# Side-chain substitutions in a minibinder against D,D-heptose 1,7-bisphosphate phosphatase

The binder covered a surface of bacterial D,D-heptose 1,7-bisphosphate phosphatase made of exposed strand residues, flanking helices and loops. Two helices of the 79-residue minibinder, helices 2 and 3, lay across it. All structures and binding effects described here came from computation, not experiment.

Target sequence: MKTKIAFIDRDGALIEEPQDTFQVDRLDLLKILPGVIESLKLLRDQKYKLVMVTNQNGVGLTCFPTATFVEPQEEMLKIFKENGINFERVFVCPHLQEGGCDCRKPKTGLVDYFLTTVDLDRETSFMLGDRETDGQFAQNLDIRFFKVKTNKGIDLESLKSFISS

Starting binder: MLTLIDDVVEKLLKKFDDEEFKHSLRYFKEVMDSPDYDPDKEEIKNFALLFKWMWTRNGIDEDAVDVFYEEIKEELEEA

Each round altered the running best, initially the starting binder. Residues mentioned up to position 58 belong to the binder, and those from 59 onward to the target.

## Round 1

E30R, D36L and Y37F together were predicted to tie with the running best. On helix 2, Arg30 replaced a like-charge approach to target Asp102 with a salt bridge. In the following loop, Leu36 and Phe37 gave up hydrogen bonds to target Gln97 and the Pro94 backbone. Gains and losses may have cancelled, and the starting binder stayed.

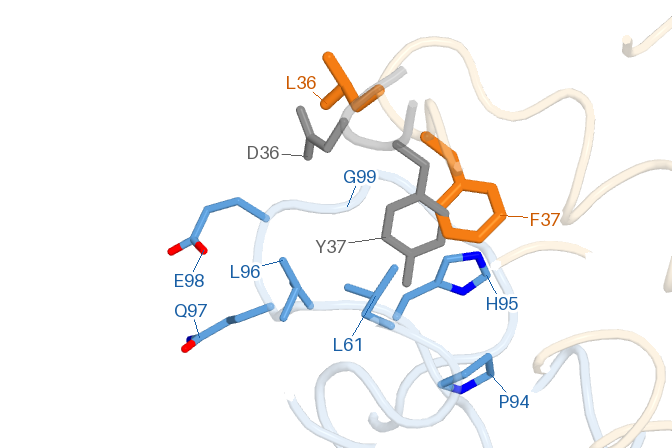
Y37F and D36L near target Leu61 and Pro94 to Gly99, with old side chains gray, new ones orange and target residues blue. The close-ups each come from a single predicted structure, whose polar contacts are dashed; only those that persist from model to model count as bonds in the text.

## Round 2

Predicted engagement of the target by the E30D, S34T, E43K variant remained about the same. Thr34 gained a hydrogen bond to target His95, while the shorter Asp30 withdrew from Cys101 and Asp102. On helix 3, Lys43 still rested against Leu61 but lost the glutamate's hydrogen bonds to Thr62. Nothing was carried forward.

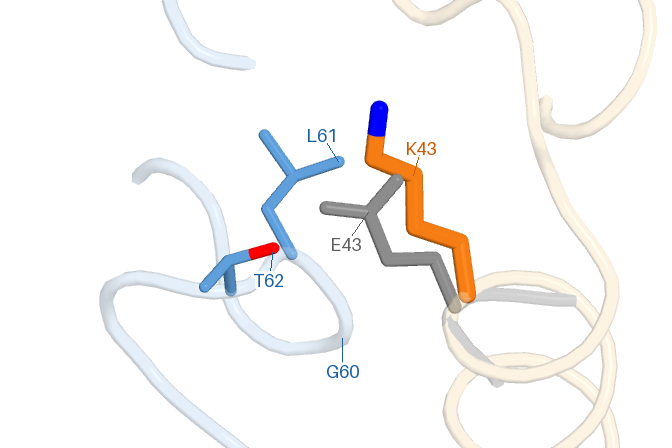
E43K beside target Gly60, Leu61 and Thr62.

## Round 3

When V31H, Y37V and W53K were applied, predicted binding fell sharply. Trp53 on helix 3 had covered target Phe69, Val70, Gln73 and Val92 and hydrogen-bonded to Glu74, whereas the slender lysine reached only Val70 and Glu74. His31 bonded to the Val59 backbone and Val37 met Leu61, but the binder shifted and Glu43 left Thr62. Losing the broad indole was a plausible cause.

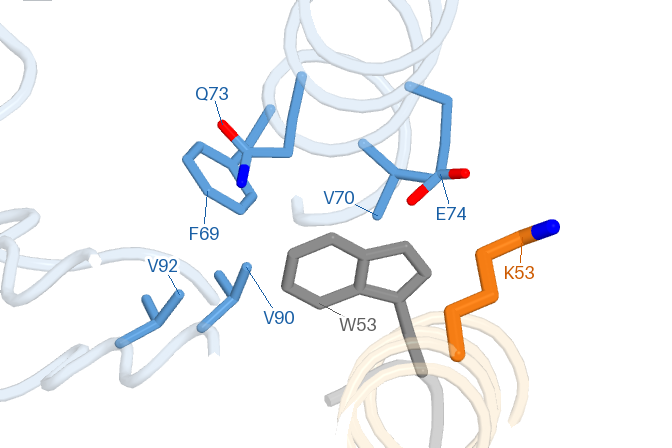
W53K facing target Phe69, Val70, Gln73, Glu74 and Val92.

## Round 4

Y27H, E43T and M54F were expected to lower affinity. Tyr27 on helix 2 had lain against target Cys103, Gly109 and Leu110, with hydrogen bonds to the backbone of the latter two, and histidine only grazed this area. Thr43 fell short of Thr62. Phe54 on helix 3 kept contact with strand residue Phe91 but lost Val92. Any of these losses could have contributed.

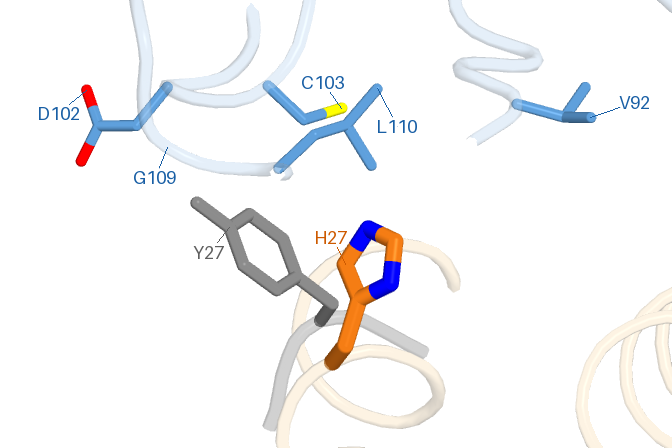
Y27H near target Cys103, Gly109 and Leu110.

## Round 5

With E30D, E43K, F47Y and M54F in place, the binder was predicted to underperform the running best by a wide margin. Phe47 on helix 3 had nestled among target Val59, Gly60, Leu61 and Pro94, but tyrosine touched only Gly60 and Leu61. Phe54 again missed Val92. Because E30D and E43K had been tolerated in round 2, suspicion fell on the two new aromatics.

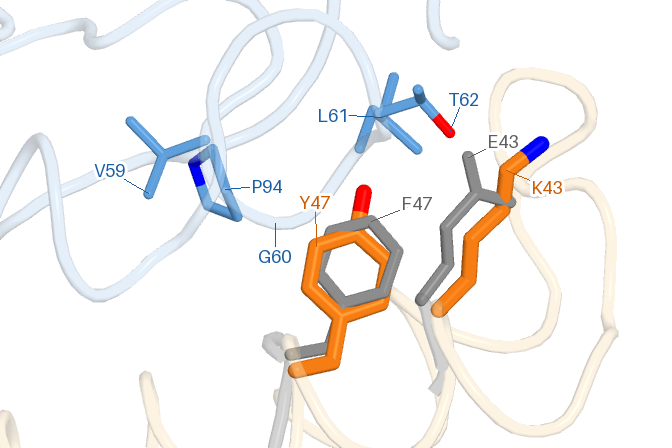
F47Y and E43K beside target Val59 to Thr62 and Pro94.

## Round 6

Comparing Y37E, L49H and M54E with the running best gave a computed tie. Glu37 lost the tyrosine's hold on target Pro94 and Leu96, and His49 on helix 3 touched Ala67 as well as Thr66. Glu54 traded nonpolar packing for a hydrogen bond to the Val92 backbone, suggesting that this strand could accept a polar partner. The starting binder remained the running best.

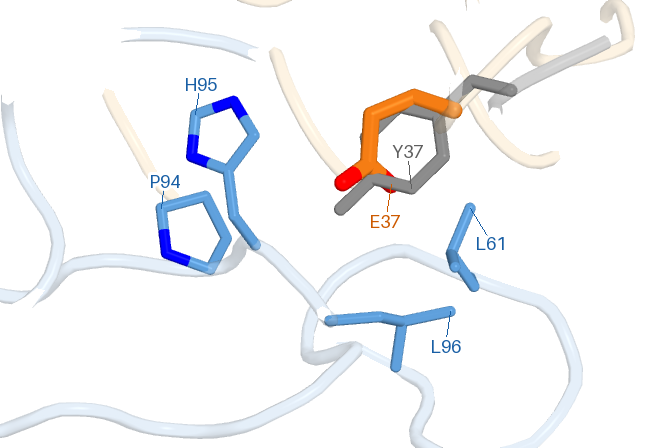
Y37E near target Leu61, Pro94, His95 and Leu96.

## Round 7

Modelled engagement by the E30Q, D36M, E43W variant weakened. Gln30 removed the like charge near target Asp102 and hydrogen-bonded to it, while Met36 exchanged a bond to Gln97 for packing against His95 and Leu96. Trp43 kept one bond to Thr62 but lost the one to its backbone. These contacts did not clearly explain the decline.

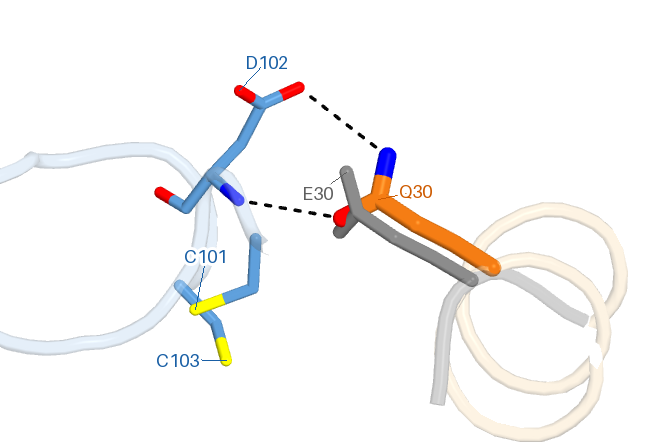
E30Q beside target Cys101, Asp102 and Cys103.

## Round 8

Applying E19P, E20M, F47Y and L50Q drove predicted binding far down. On helix 2, Met20 forfeited the salt bridge to target Arg89, and Pro19 still touched Tyr113. Tyr47 again lost Val59. Leu50 on helix 3 had contacted Val59, Thr66, Phe69 and Pro94, but glutamine reached only the first two, probably because an amide suited this largely nonpolar hollow poorly.

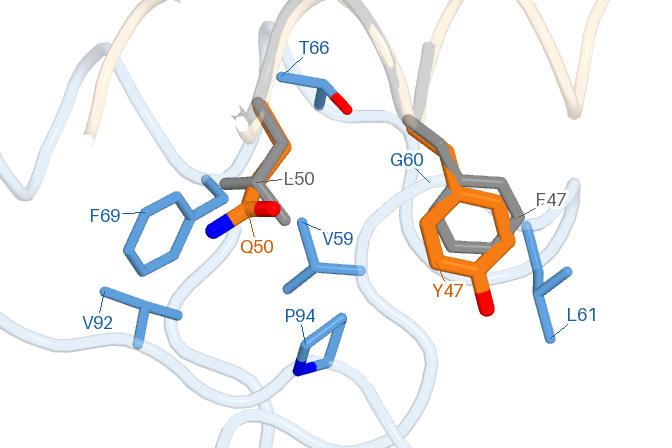
F47Y and L50Q among target Val59, Gly60, Leu61, Thr66, Phe69 and Pro94.

## Round 9

Y27I, P35L and M54Q were expected to raise affinity, and this variant became the running best. Gln54 both packed against target Val92 and hydrogen-bonded to its backbone, a natural pairing for an amide and an exposed strand. Ile27 gave up the tyrosine's hydrogen bonds, and loop position 35 had no lasting contact before or after. Elsewhere, binder His23 bonded to the Gly109 backbone and Phe51 reached Pro94. No single substitution could be credited.

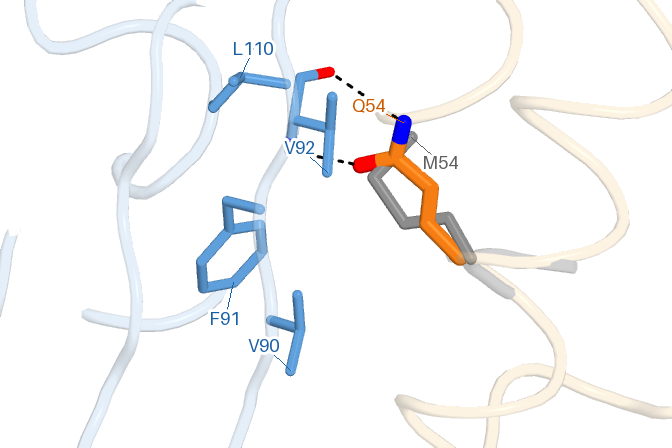
M54Q against target Val90, Phe91 and Val92.

## Round 10

Carrying E19M, F47D, Q54W and R57N, the binder was predicted to fall far behind the new running best. No reliable bound arrangement emerged, so new contacts could not be read. Asp47 put a charge where a ring had met target Leu61 and Pro94, and Trp54 replaced the amide at Val92. Asn57 removed the arginine on helix 3 that had paired with Glu74.

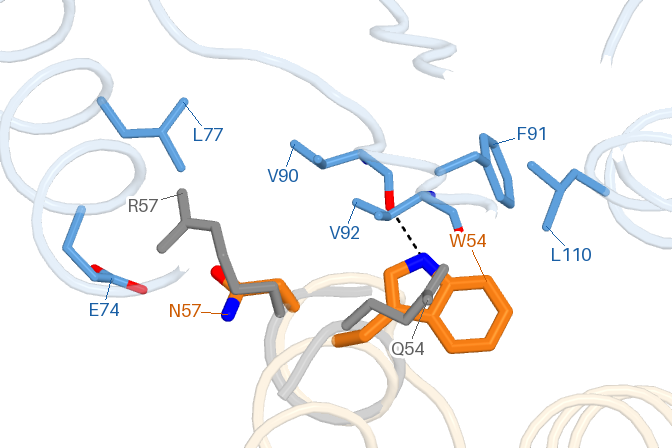
Q54W and R57N with target Glu74, Leu77, Phe91 and Val92.

## Round 11

Set against H23F, F47W, L49Q and R57D, the running best held a large predicted advantage. Phe23 on helix 2 lost the bond to target Gly109, while Gln49 stayed on Thr66. Trp47 left Leu61 and Pro94, perhaps being too bulky. Asp57 lost both Glu74 and Leu77, consistent with a short acid suiting a glutamate neighbour poorly.

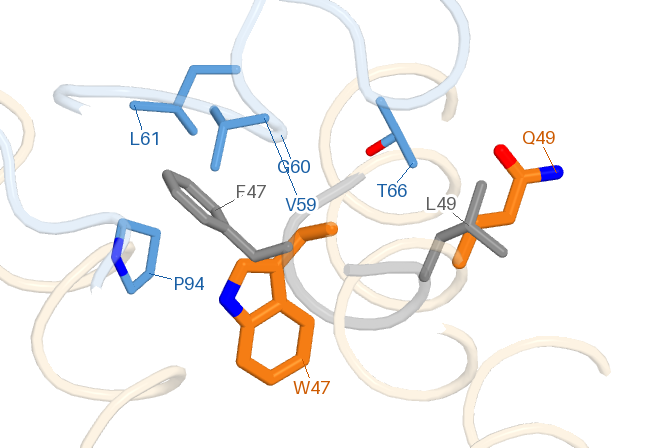
F47W and L49Q near target Gly60, Leu61, Thr66 and Pro94.

## Round 12

Predicted engagement by the E19R, V31P, L49Y, L50F variant dropped steeply. Arg19 and Tyr49 kept their target partners, Tyr113 and Thr66, and Phe50 added Thr66 to the leucine's contacts. Pro31 moved from Pro94 and Cys101 to His95, and binder Ser34 lost its packing. Proline may have distorted helix 2, although its effect was not isolated.

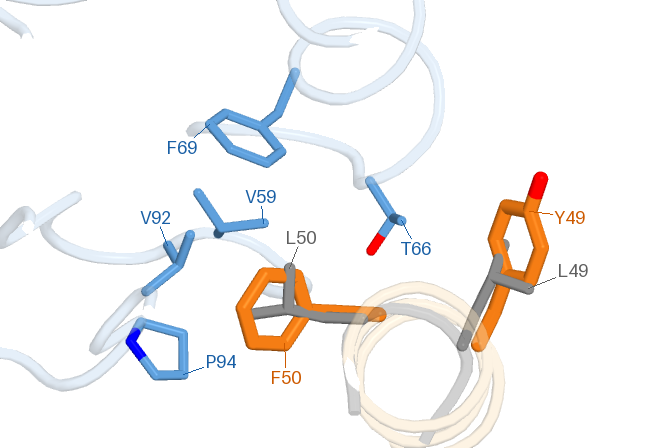
L50F and L49Y beside target Val59, Thr66, Phe69, Val92 and Pro94.

## Round 13

Once E19R, L50S and N58T were introduced, predicted binding went far down, and the model could not place the binder with confidence. Serine was probably too small and polar to replace Leu50 among target Val59, Phe69, Val92 and Pro94. Also removed were Glu19, which had touched Tyr113, and Asn58, which had bonded from helix 3 to the Val90 backbone.

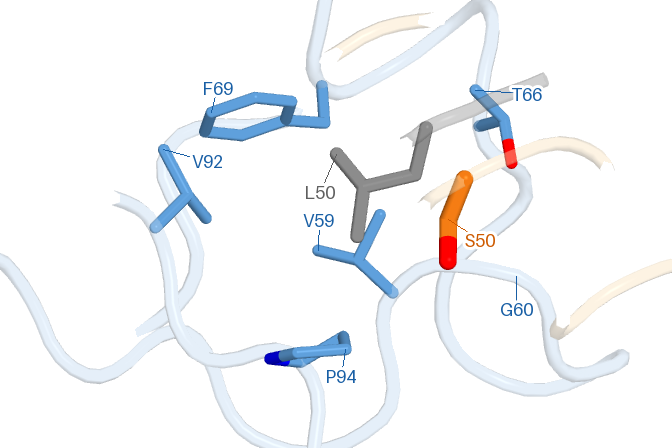
L50S with target Val59, Phe69, Val92 and Pro94.

## Round 14

E19W, S34M, L50M and N58D were expected to lower affinity greatly, and the bound arrangement was again uncertain. Met34 could not replicate the serine's hydrogen bond to target His95, and Asp58 lacked the amide donor suited to the Val90 backbone. Met50 preserved nonpolar character, so its share, like that of Trp19, remained unclear.

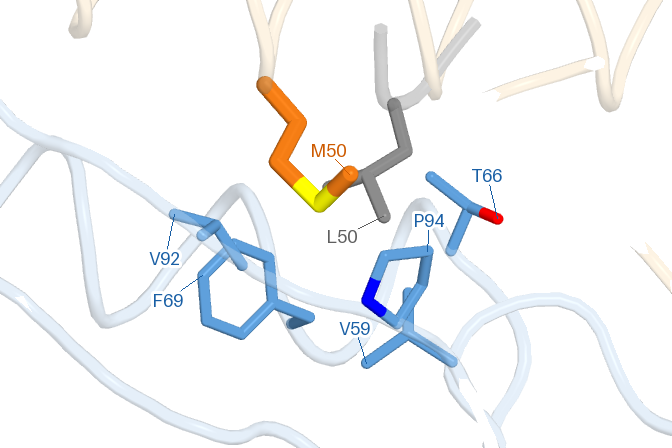
L50M with target Val59, Phe69, Val92 and Pro94.

## Round 15

With E20D, R57F and N58Q in place, the binder trailed the running best in predicted binding. Asp20 hydrogen-bonded to target Tyr113 but lost its salt bridge to Arg89. Phe57 spread across Leu77, Phe87, Arg89 and Val90 at the cost of the bridge to Glu74, while Gln58 preserved the asparagine's contacts. The added packing apparently did not repay two lost charge pairs.

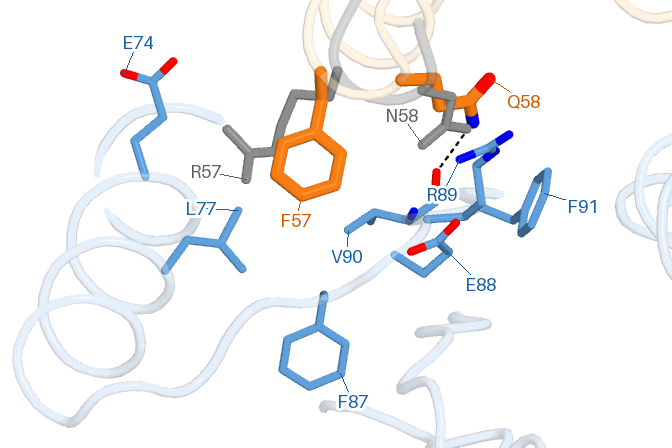
R57F and N58Q near target Glu74, Leu77, Phe87, Arg89 and Val90.

## Round 16

S34D, F47M and L50F produced a computed tie, leaving the running best in place. Asp34 kept the hydrogen bond to target His95. Met47 retained the ring's packing and allowed a backbone-to-backbone bond with Gly60, while Phe50 again added Thr66. Lost contacts, including binder Asn46 with Thr66 and Trp53 with Glu74, may have offset these gains.

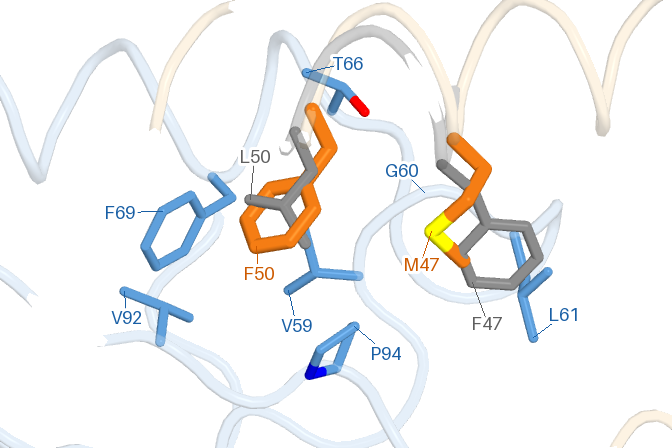
L50F and F47M among target Val59, Gly60, Leu61, Thr66, Phe69 and Pro94.

## Round 17

Modelled engagement by the E20Y, N46L, L50F variant weakened greatly. Tyr20 lost the salt bridge to target Arg89. On helix 3, Leu46 gave up the asparagine's packing against Gly60 and Thr66 and its bond to the Thr66 backbone. Phe50 packed broadly and had been tolerated in round 16, so the lost polar contacts were the likelier cause.

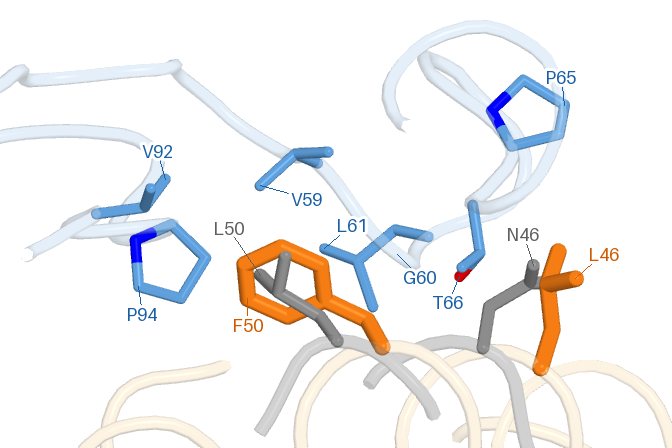
L50F and N46L near target Val59, Gly60, Thr66 and Pro94.

## Round 18

When D36E, N46D, F47M and L50F were applied, predicted binding went up, giving a new running best. Met47 and Phe50 repeated their round 16 contacts, and Glu36 made no persistent contact. Asp46 kept the asparagine's interactions and added a hydrogen bond to the target Thr66 side chain. A carboxylate is a good acceptor at the start of a helix, where Thr66 sat, and this may explain the gain. However, positions 34 and 36 also differed from round 16.

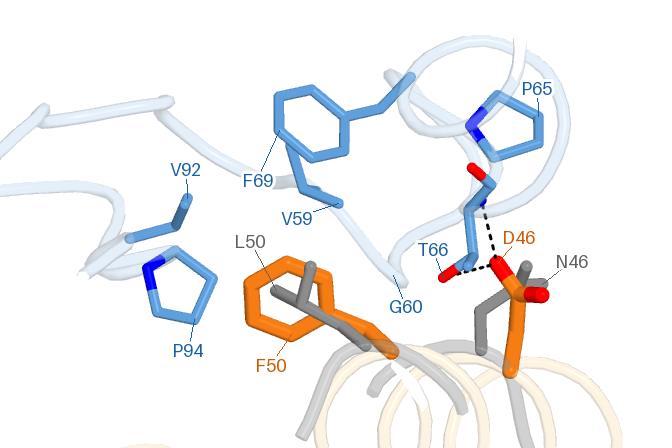
L50F and N46D beside target Val59, Gly60, Thr66, Phe69 and Pro94.

## What the predictions favored

The best design overall came from round 18 and carried Y27I, P35L, D36E, N46D, F47M, L50F and M54Q. Its interface was modelled with confidence, and it was predicted to bind better than the starting binder.

Final binder: MLTLIDDVVEKLLKKFDDEEFKHSLRIFKEVMDSLEYDPDKEEIKDMALFFKWQWTRNGIDEDAVDVFYEEIKEELEEA

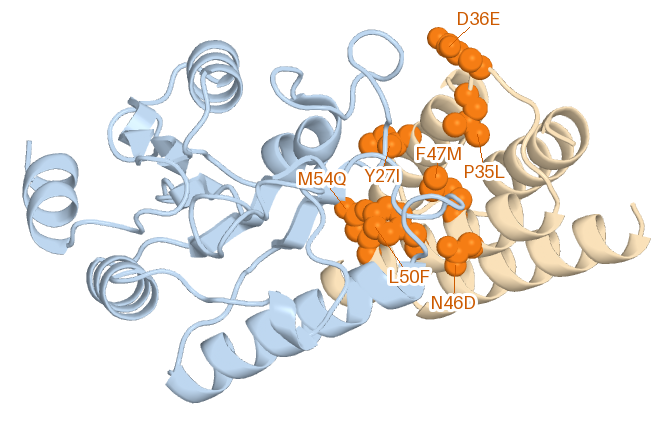
The final complex, with the target pale blue, the binder pale orange and side chains differing from the start as orange spheres.

Because substitutions came in groups, preferences at single positions were inferences. The predictions favored a nonpolar core on helix 3: methionine or phenylalanine at 47 against target Gly60, Leu61 and Pro94, phenylalanine or leucine at 50 among Val59, Phe69 and Val92, and tryptophan at 53 over Phe69 and Val70. On helix 2, isoleucine at 27 sufficed against Cys103 and Leu110.

Around that core, they favored matched polar partners: binder Asp46 for target Thr66, Glu43 for Thr62, Gln54 and Asn58 for the backbones of Val92 and Val90, and Glu20 and Arg57 for salt bridges to Arg89 and Glu74. Loop positions 36 and 37 appeared more tolerant.

The predictions argued against tyrosine, tryptophan or aspartate at 47, polar residues at 50, leucine at 46, lysine at 53, aromatics at 54, proline within helix 2, and the loss of either salt bridge.